# Designing a minibinder against ribosomal protein bS6

The target is small ribosomal subunit protein bS6, from the Terrabacteria group.

Target sequence: MRKYEIMYVIRPTVLEEARPQVIADLNEIFTSRGGELLDVNEWGMRDLAYEIQKHKKGYYVVLSVNCNDEARAEFDRVVRIREDIIRHLIIRDER

Starting binder sequence: GENPADFIPQLLVLIKKDGKKLYVVIDFNKKTEEFIIQIMTPKSTVEVRVAKGSKELQAAINKIASILKSEKDRKTLKEALQ

Predicted complex (target, then binder):
């Protein structure tokens, strides 16, 4: 089990009403695989530093998780193929 | 797959200070040869754009490195900005 910090960006065209399900689906990747969500922090809609897929804004979510490598790898795989996630960054929190 | 973006690569650096977290997001624009450095919190973003090889980039590296507690994190930062 390792601690990770994850920042991901939901496509701004995803309706506000649909965002909770996107977040829940991604959270379940960890919770269904023995992981622990230490914090789920929705930063909200923000300007991107540059355009991603022609969007200038995105909805930022920051996760703090304690999970095994399999759950981390599955999260990475899923966000790379989901149409509604336009950016993600993962770093191991060694503290 | 295609990569249409002028921007590569993405780096996230976590800085912990006084029980708070700062997120340093670094991207490189290969068209302009500039790094884009965002220092982010839940409430704010400070953004700096600095040219590769510039004195300003070296100053930014030095400032961020001075507050990182991990040699691994300092090495990661320096490699991403080379």

All structures and binding changes described here come from a computational model, and none has been observed in an experiment.

1. The starting binder is the first template, the design to beat. Its E34, in strand 3, and A60, in helix 1, make no steady contact with the target. What does E34K/A60V do? Prediction: The pair is expected to enhance affinity, and this design becomes the template. Neither new side chain contacts the target steadily, so the interface does not explain the gain, and neither substitution can be credited alone.

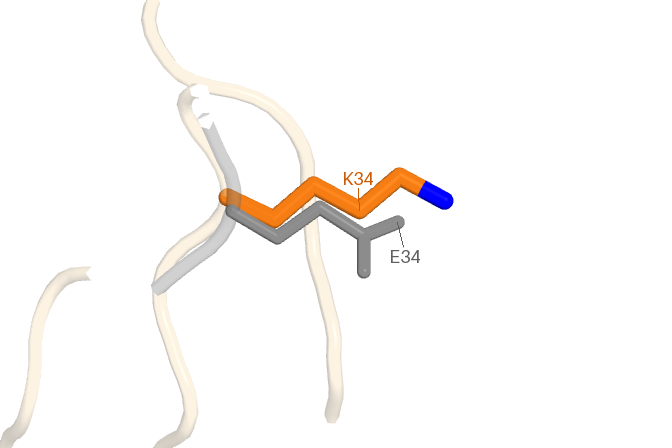
The E34K site, with no target residue near enough to draw; close-ups show old side chains in gray, new ones in orange and target residues in blue. Dashes in these pictures mark polar contacts in a single prediction; some don't hold up in repeat predictions, and the text doesn't count them.

2. Binder Y23, in strand 2, hydrogen-bonds to target E5 and rests against target M7, W43 and V62. How does Y23R compare? Prediction: It is predicted to bind worse. Arginine forms a salt bridge with E5 and still reaches W43 and V62, but loses M7. The charge pair apparently cannot replace an aromatic ring on this largely nonpolar patch.

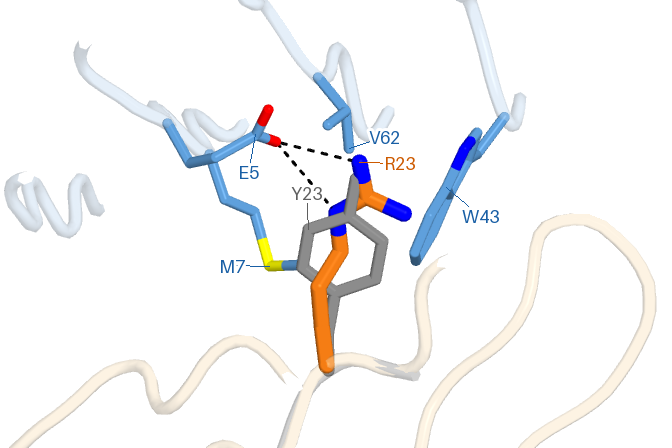
Y23R with target E5, M7, W43 and V62.

3. Near Y23 on the same strand, binder V25 touches target M7 and L89. What follows from Y23M/V25T? Prediction: Affinity is expected to fall sharply. M23 meets target M7, W43 and Y60 but has no hydrogen bond to E5, while T25 makes no steady contact. Binder M40 also loses M7, although binder K21 gains target D39 and W43. Both the missing ring and the more polar residue at 25 may contribute.

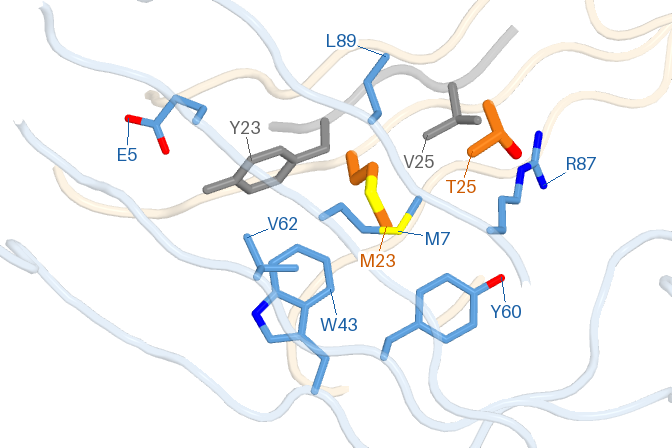
Y23M/V25T with target E5, M7, W43, Y60, V62, R87 and L89.

4. Binder F7, in strand 1, lies against target Y50. Does F7Y make a difference? Prediction: Affinity is expected to stay about the same, so the template stands. Tyrosine keeps the Y50 contact, and its hydroxyl finds no new partner.

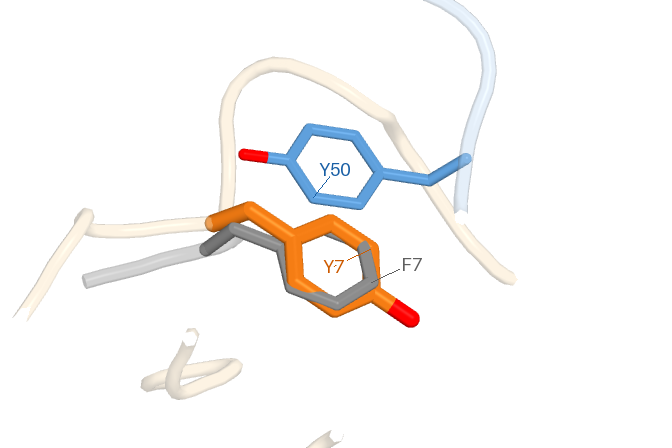
F7Y beside target Y50.

5. Binder L14, in strand 1, touches target E5, and V25 sits against target M7 and L89. What happens with L14V/V25W? Prediction: This design is predicted to bind far worse. V14 still touches E5, and W25 adds target R87 and H88 to the valine's partners. Tryptophan may be too bulky for this site despite its wider reach, though shortening residue 14 could also matter.

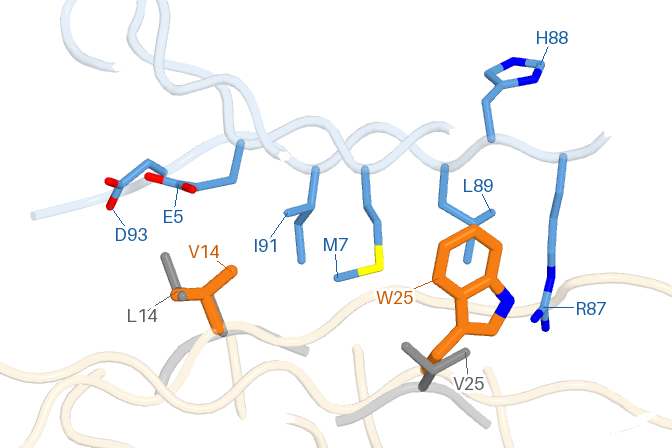
L14V/V25W with target residues including E5, M7, R87, H88 and L89.

6. Binder K72, in helix 2, forms a salt bridge with target E94, and F7 contacts target Y50. How does F7Y/K72M fare? Prediction: Little change in affinity is expected, and the template is kept. Y7 stays on Y50, while M72 only grazes E94. Since F7Y alone is neutral, the salt bridge seems dispensable, as exposed charge pairs often are.

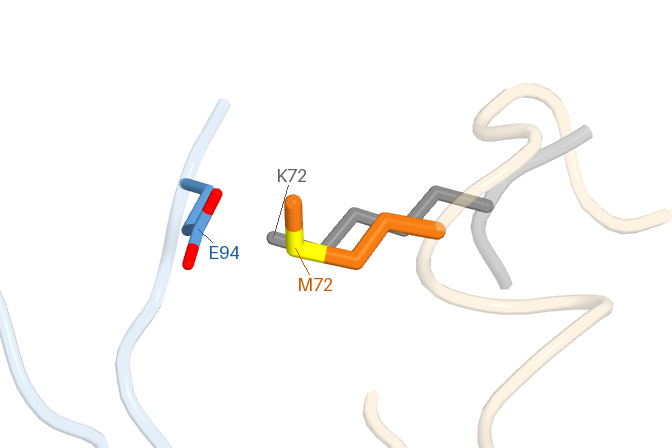
K72M beside target E94.

7. Binder Y23 links target E5 with M7, W43 and V62, while binder E47, in strand 4, only brushes target A49. What is the effect of Y23Q/E47A? Prediction: The pair is expected to reduce affinity greatly. A47 remains marginal. Q23 keeps W43 and V62 but loses E5 and M7, and binder V25 and M40 lose M7 too. The tyrosine's removal is the likelier cause, although this design does not isolate it.

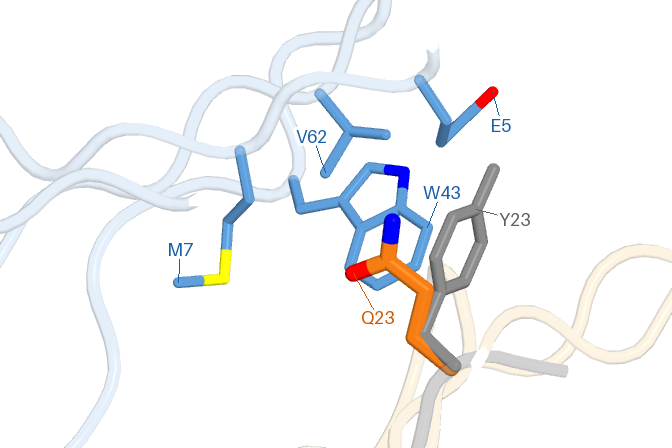
Y23Q with target E5, M7, W43 and V62.

8. Binder L12, in strand 1, rests on target L89 and I91. What does L12W bring? Prediction: It is predicted to bind about as well as the template, which stays. Tryptophan extends to target E5, I6, M7 and I90 as well, but binder V25 loses M7. The new contacts may be offset by that loss.

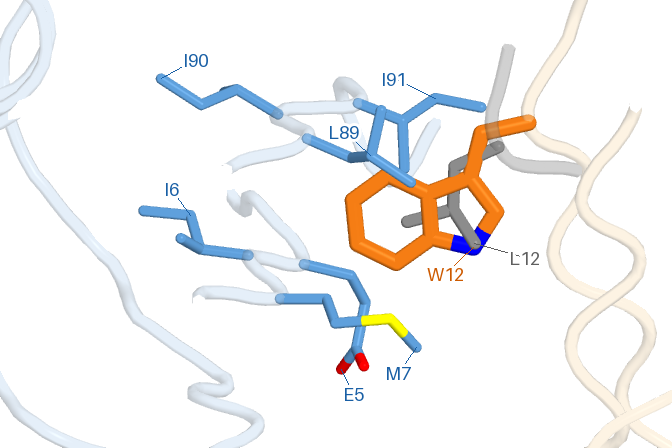
L12W with target E5, I6, M7, L89, I90 and I91.

9. The template still has L12 against target L89 and I91. What about L12Y? Prediction: This substitution is expected to enhance affinity, and it joins the template. Tyrosine adds target M7 and I90 without displacing binder V25 from M7, and binder E47 settles against target A49. A ring smaller than tryptophan's may fill this nonpolar space without crowding its neighbors. The gain comes even though binder K16 now lies near the like-charged target K3.

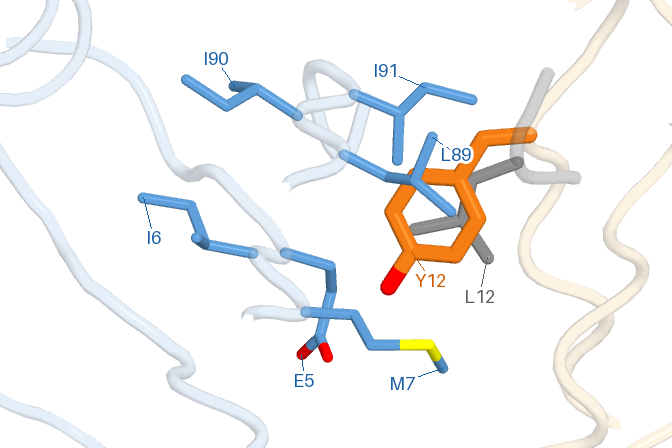
L12Y with target E5, I6, M7, L89, I90 and I91.

10. Binder F7 touches target Y50, and binder E47 now touches target A49. How does F7M/E47Y compare? Prediction: Binding is predicted to be worse. M7 of the binder keeps Y50, while Y47 contacts target L48 and A49 and hydrogen-bonds to the backbone of target D47. However, binder Y12 loses target M7 and I90, and binder V25 also loses target M7. Gains at the edge may come at the expense of central packing.

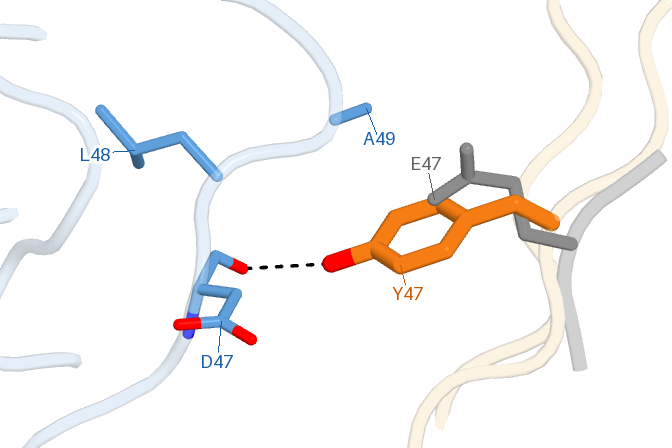
E47Y with target D47, L48 and A49.

11. Two binder loop residues come next: P4 touches target E51, and K43 is only in glancing contact with target R46. What does P4R/K43M do? Prediction: It is expected to reduce affinity. R4 contacts target Y50 and I52 and makes a backbone hydrogen bond with E51, while M43 stays peripheral. Binder V25 loses target M7, and binder I36 loses target A49. Those losses, or the removal of a rigid proline, may outweigh the additions.

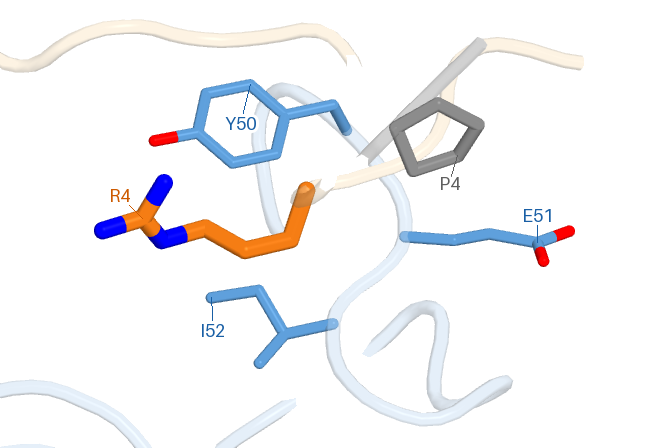
P4R with target Y50, E51 and I52.

12. Binder E33, in strand 3, has no lasting contact with the target. Does E33D matter? Prediction: The design is predicted to bind worse. D33 makes no steady contact either, and binder I36 shifts from target A49 to Y50. The contacts give no clear explanation, though aspartate is generally less suited to strands than glutamate.

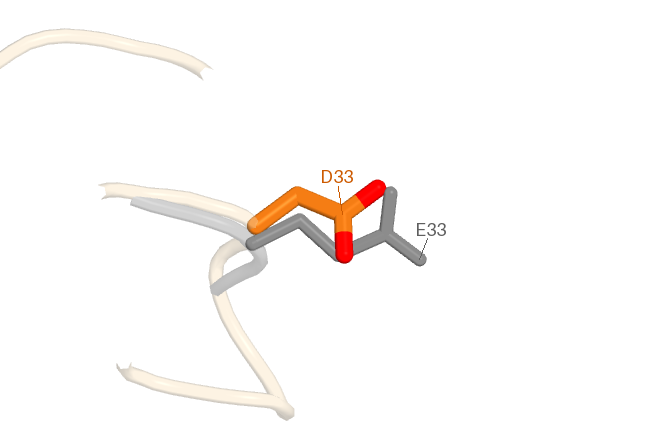
The E33D site, with no target residue near enough to draw.

13. Binder T41 ends strand 3 with a backbone hydrogen bond to target R46, and P42, in the following loop, lies against target W43. What comes of T41P/P42V? Prediction: A large loss of affinity is expected. The model cannot place this binder reliably, so no new contacts can be described. Moving the proline probably reshapes the turn that meets R46 and W43.

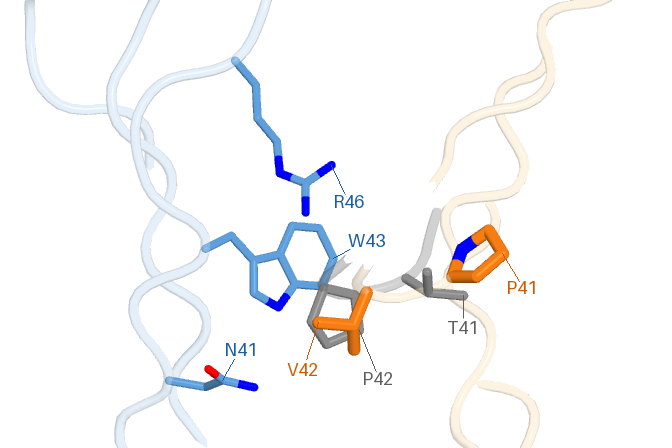
T41P/P42V with target N41, W43 and R46.

14. Binder F7 contacts target Y50, and T41 engages target R46 through the backbone. How does F7L/T41F fare? Prediction: It is predicted to bind much worse. Both contacts survive, but binder Y12 loses target M7 and I90. A bulky ring beside the turn may disturb the fit, or leucine may cover Y50 less well than phenylalanine; the two effects cannot be separated here.

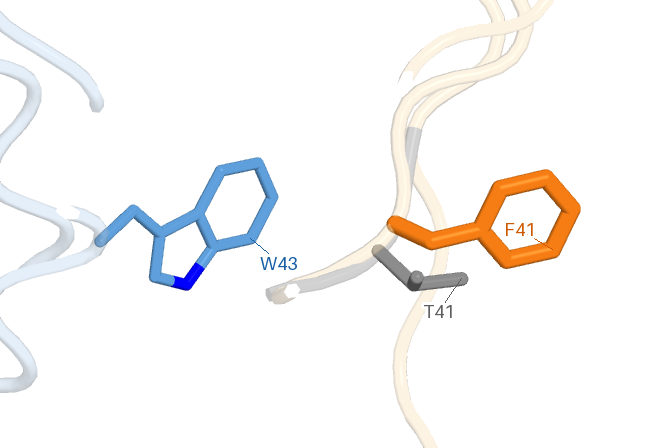
T41F beside target W43.

15. In strand 1, binder V13 hardly reaches target I91, while binder K16 forms a salt bridge with target D93 and sits near target K3. What is the result of V13M/K16T? Prediction: The pair is expected to enhance affinity greatly, and it enters the template. M13 contacts target E5 and makes a backbone hydrogen bond to target R95. T16 has no steady contact, so both the salt bridge and the like-charge pairing disappear. The strand seems to reseat: binder P9 gains target L89 and binder L11 gains target M7, as Y12 gives up both. This new fit and the relief of repulsion may each help, and neither substitution is tested alone.

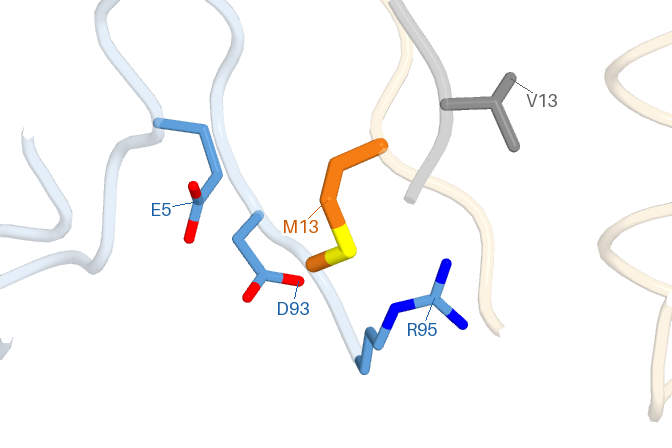
V13M with target E5, D93 and R95, the old binder laid onto the new pose.

16. Binder T45, in strand 4, hydrogen-bonds to target R46. What changes with T45S? Prediction: Affinity is expected to be essentially unchanged, and the template keeps threonine. Serine preserves the hydrogen bond, suggesting that threonine's methyl group adds little.

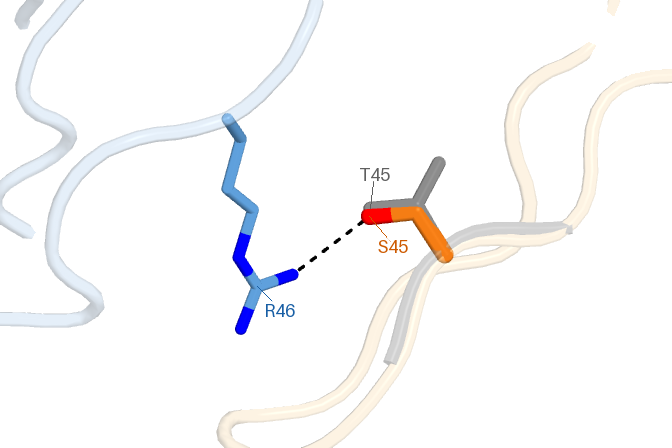
T45S beside target R46.

17. Binder L11, in strand 1, now nestles against target M7, L89 and I91, while F7 remains on target Y50. What does F7L/L11E do? Prediction: Far worse binding is predicted. L7 keeps Y50, but E11 loses target M7, and the neighboring binder P9 and Y12 lose target L89 and I91, respectively. A carboxylate on a nonpolar patch is probably costly. Still, F7L appears in design 14 too and may share the blame.

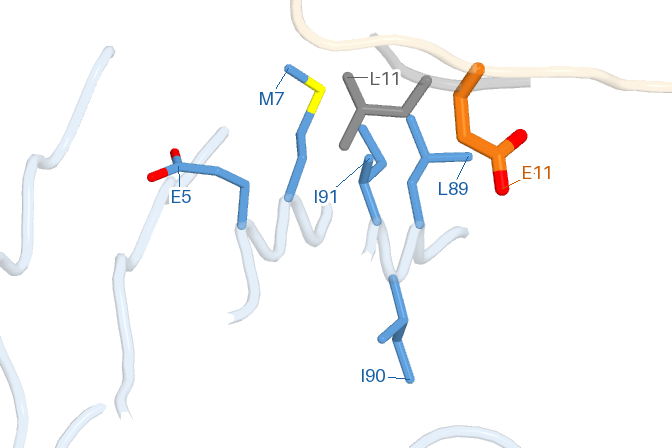
L11E with target E5, M7, L89, I90 and I91.

18. In strand 2, binder K21 forms a salt bridge with target E5 and a hydrogen bond with target S64. Y23 also bonds to E5 while covering target M7, W43 and V62. How does K21Q/Y23L compare? Prediction: The pair is expected to reduce affinity severely. Q21 turns to target N41 and W43, and L23 retains only W43. Losing both polar links to E5, along with the ring's broad packing, is the likely cause.

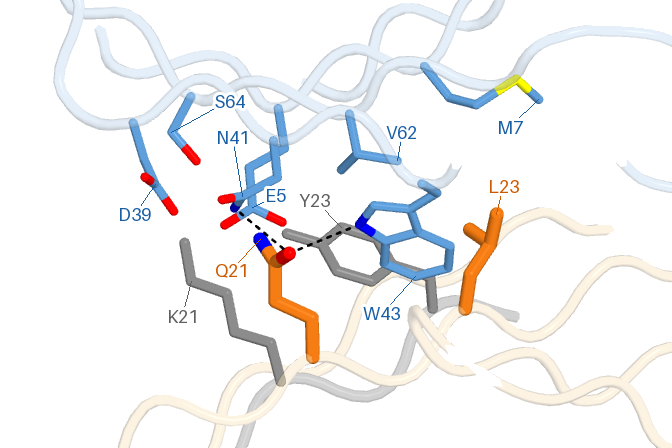
K21Q/Y23L with target residues including E5, M7, N41, W43, V62 and S64.

19. In the current template, binder Y12 touches only target I91. What happens with Y12D? Prediction: It is predicted to bind about equally well, so the template is retained. Aspartate scarcely reaches I91. Position 12 seems to matter less now that L11 occupies the nonpolar patch, so a substitution's value can depend on those that follow it.

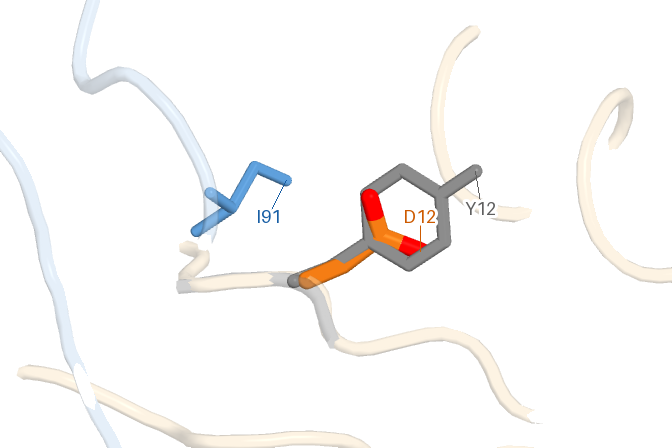
Y12D beside target I91.

The best design overall is design 15, which carries L12Y/V13M/K16T/E34K/A60V. It is predicted to bind far better than the starting binder, and its modelled interface is confident.

Final binder sequence: GENPADFIPQLYMLITKDGKKLYVVIDFNKKTEKFIIQIMTPKSTVEVRVAKGSKELQAVINKIASILKSEKDRKTLKEALQ

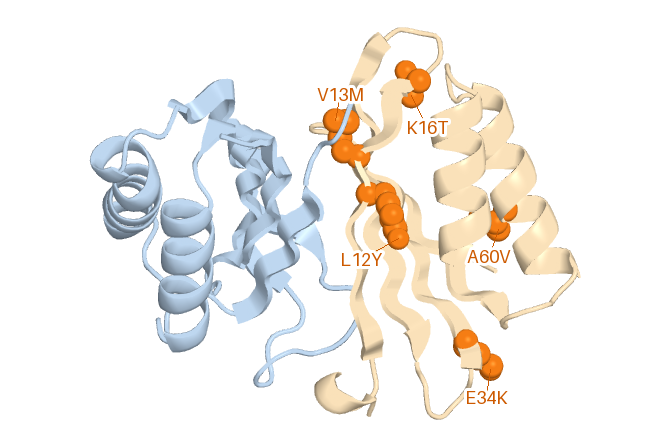
The final complex, with the target in pale blue, the binder in pale orange and side chains that differ from the start as orange spheres.

The predictions favor a binder that covers the target's nonpolar strand surface at M7, W43, V62, L89 and I91 while giving E5 polar partners. On the binder, that means tyrosine at 23, where every replacement tried fares worse, with lysine at 21 beside it. It also means moderately sized nonpolar residues, L11, V25 and M40, around target M7. Methionine at 13 is favored together with threonine at 16, as is the unexplained pair K34 and V60.

At the edges, the predictions favor keeping the T41 and P42 turn against target R46 and W43, a small hydroxyl side chain at 45, and an aromatic ring at 7 facing target Y50. The salt bridge from binder position 72 appears optional, and position 12 is tolerant in the final arrangement. They disfavor designs that put charge at 11, tryptophan or threonine at 25, or proline or a bulky ring at 41, though each of these comes paired with another substitution. Aspartate at 33 is disfavored on its own, and added peripheral contacts do not appear to repay looser packing around target M7.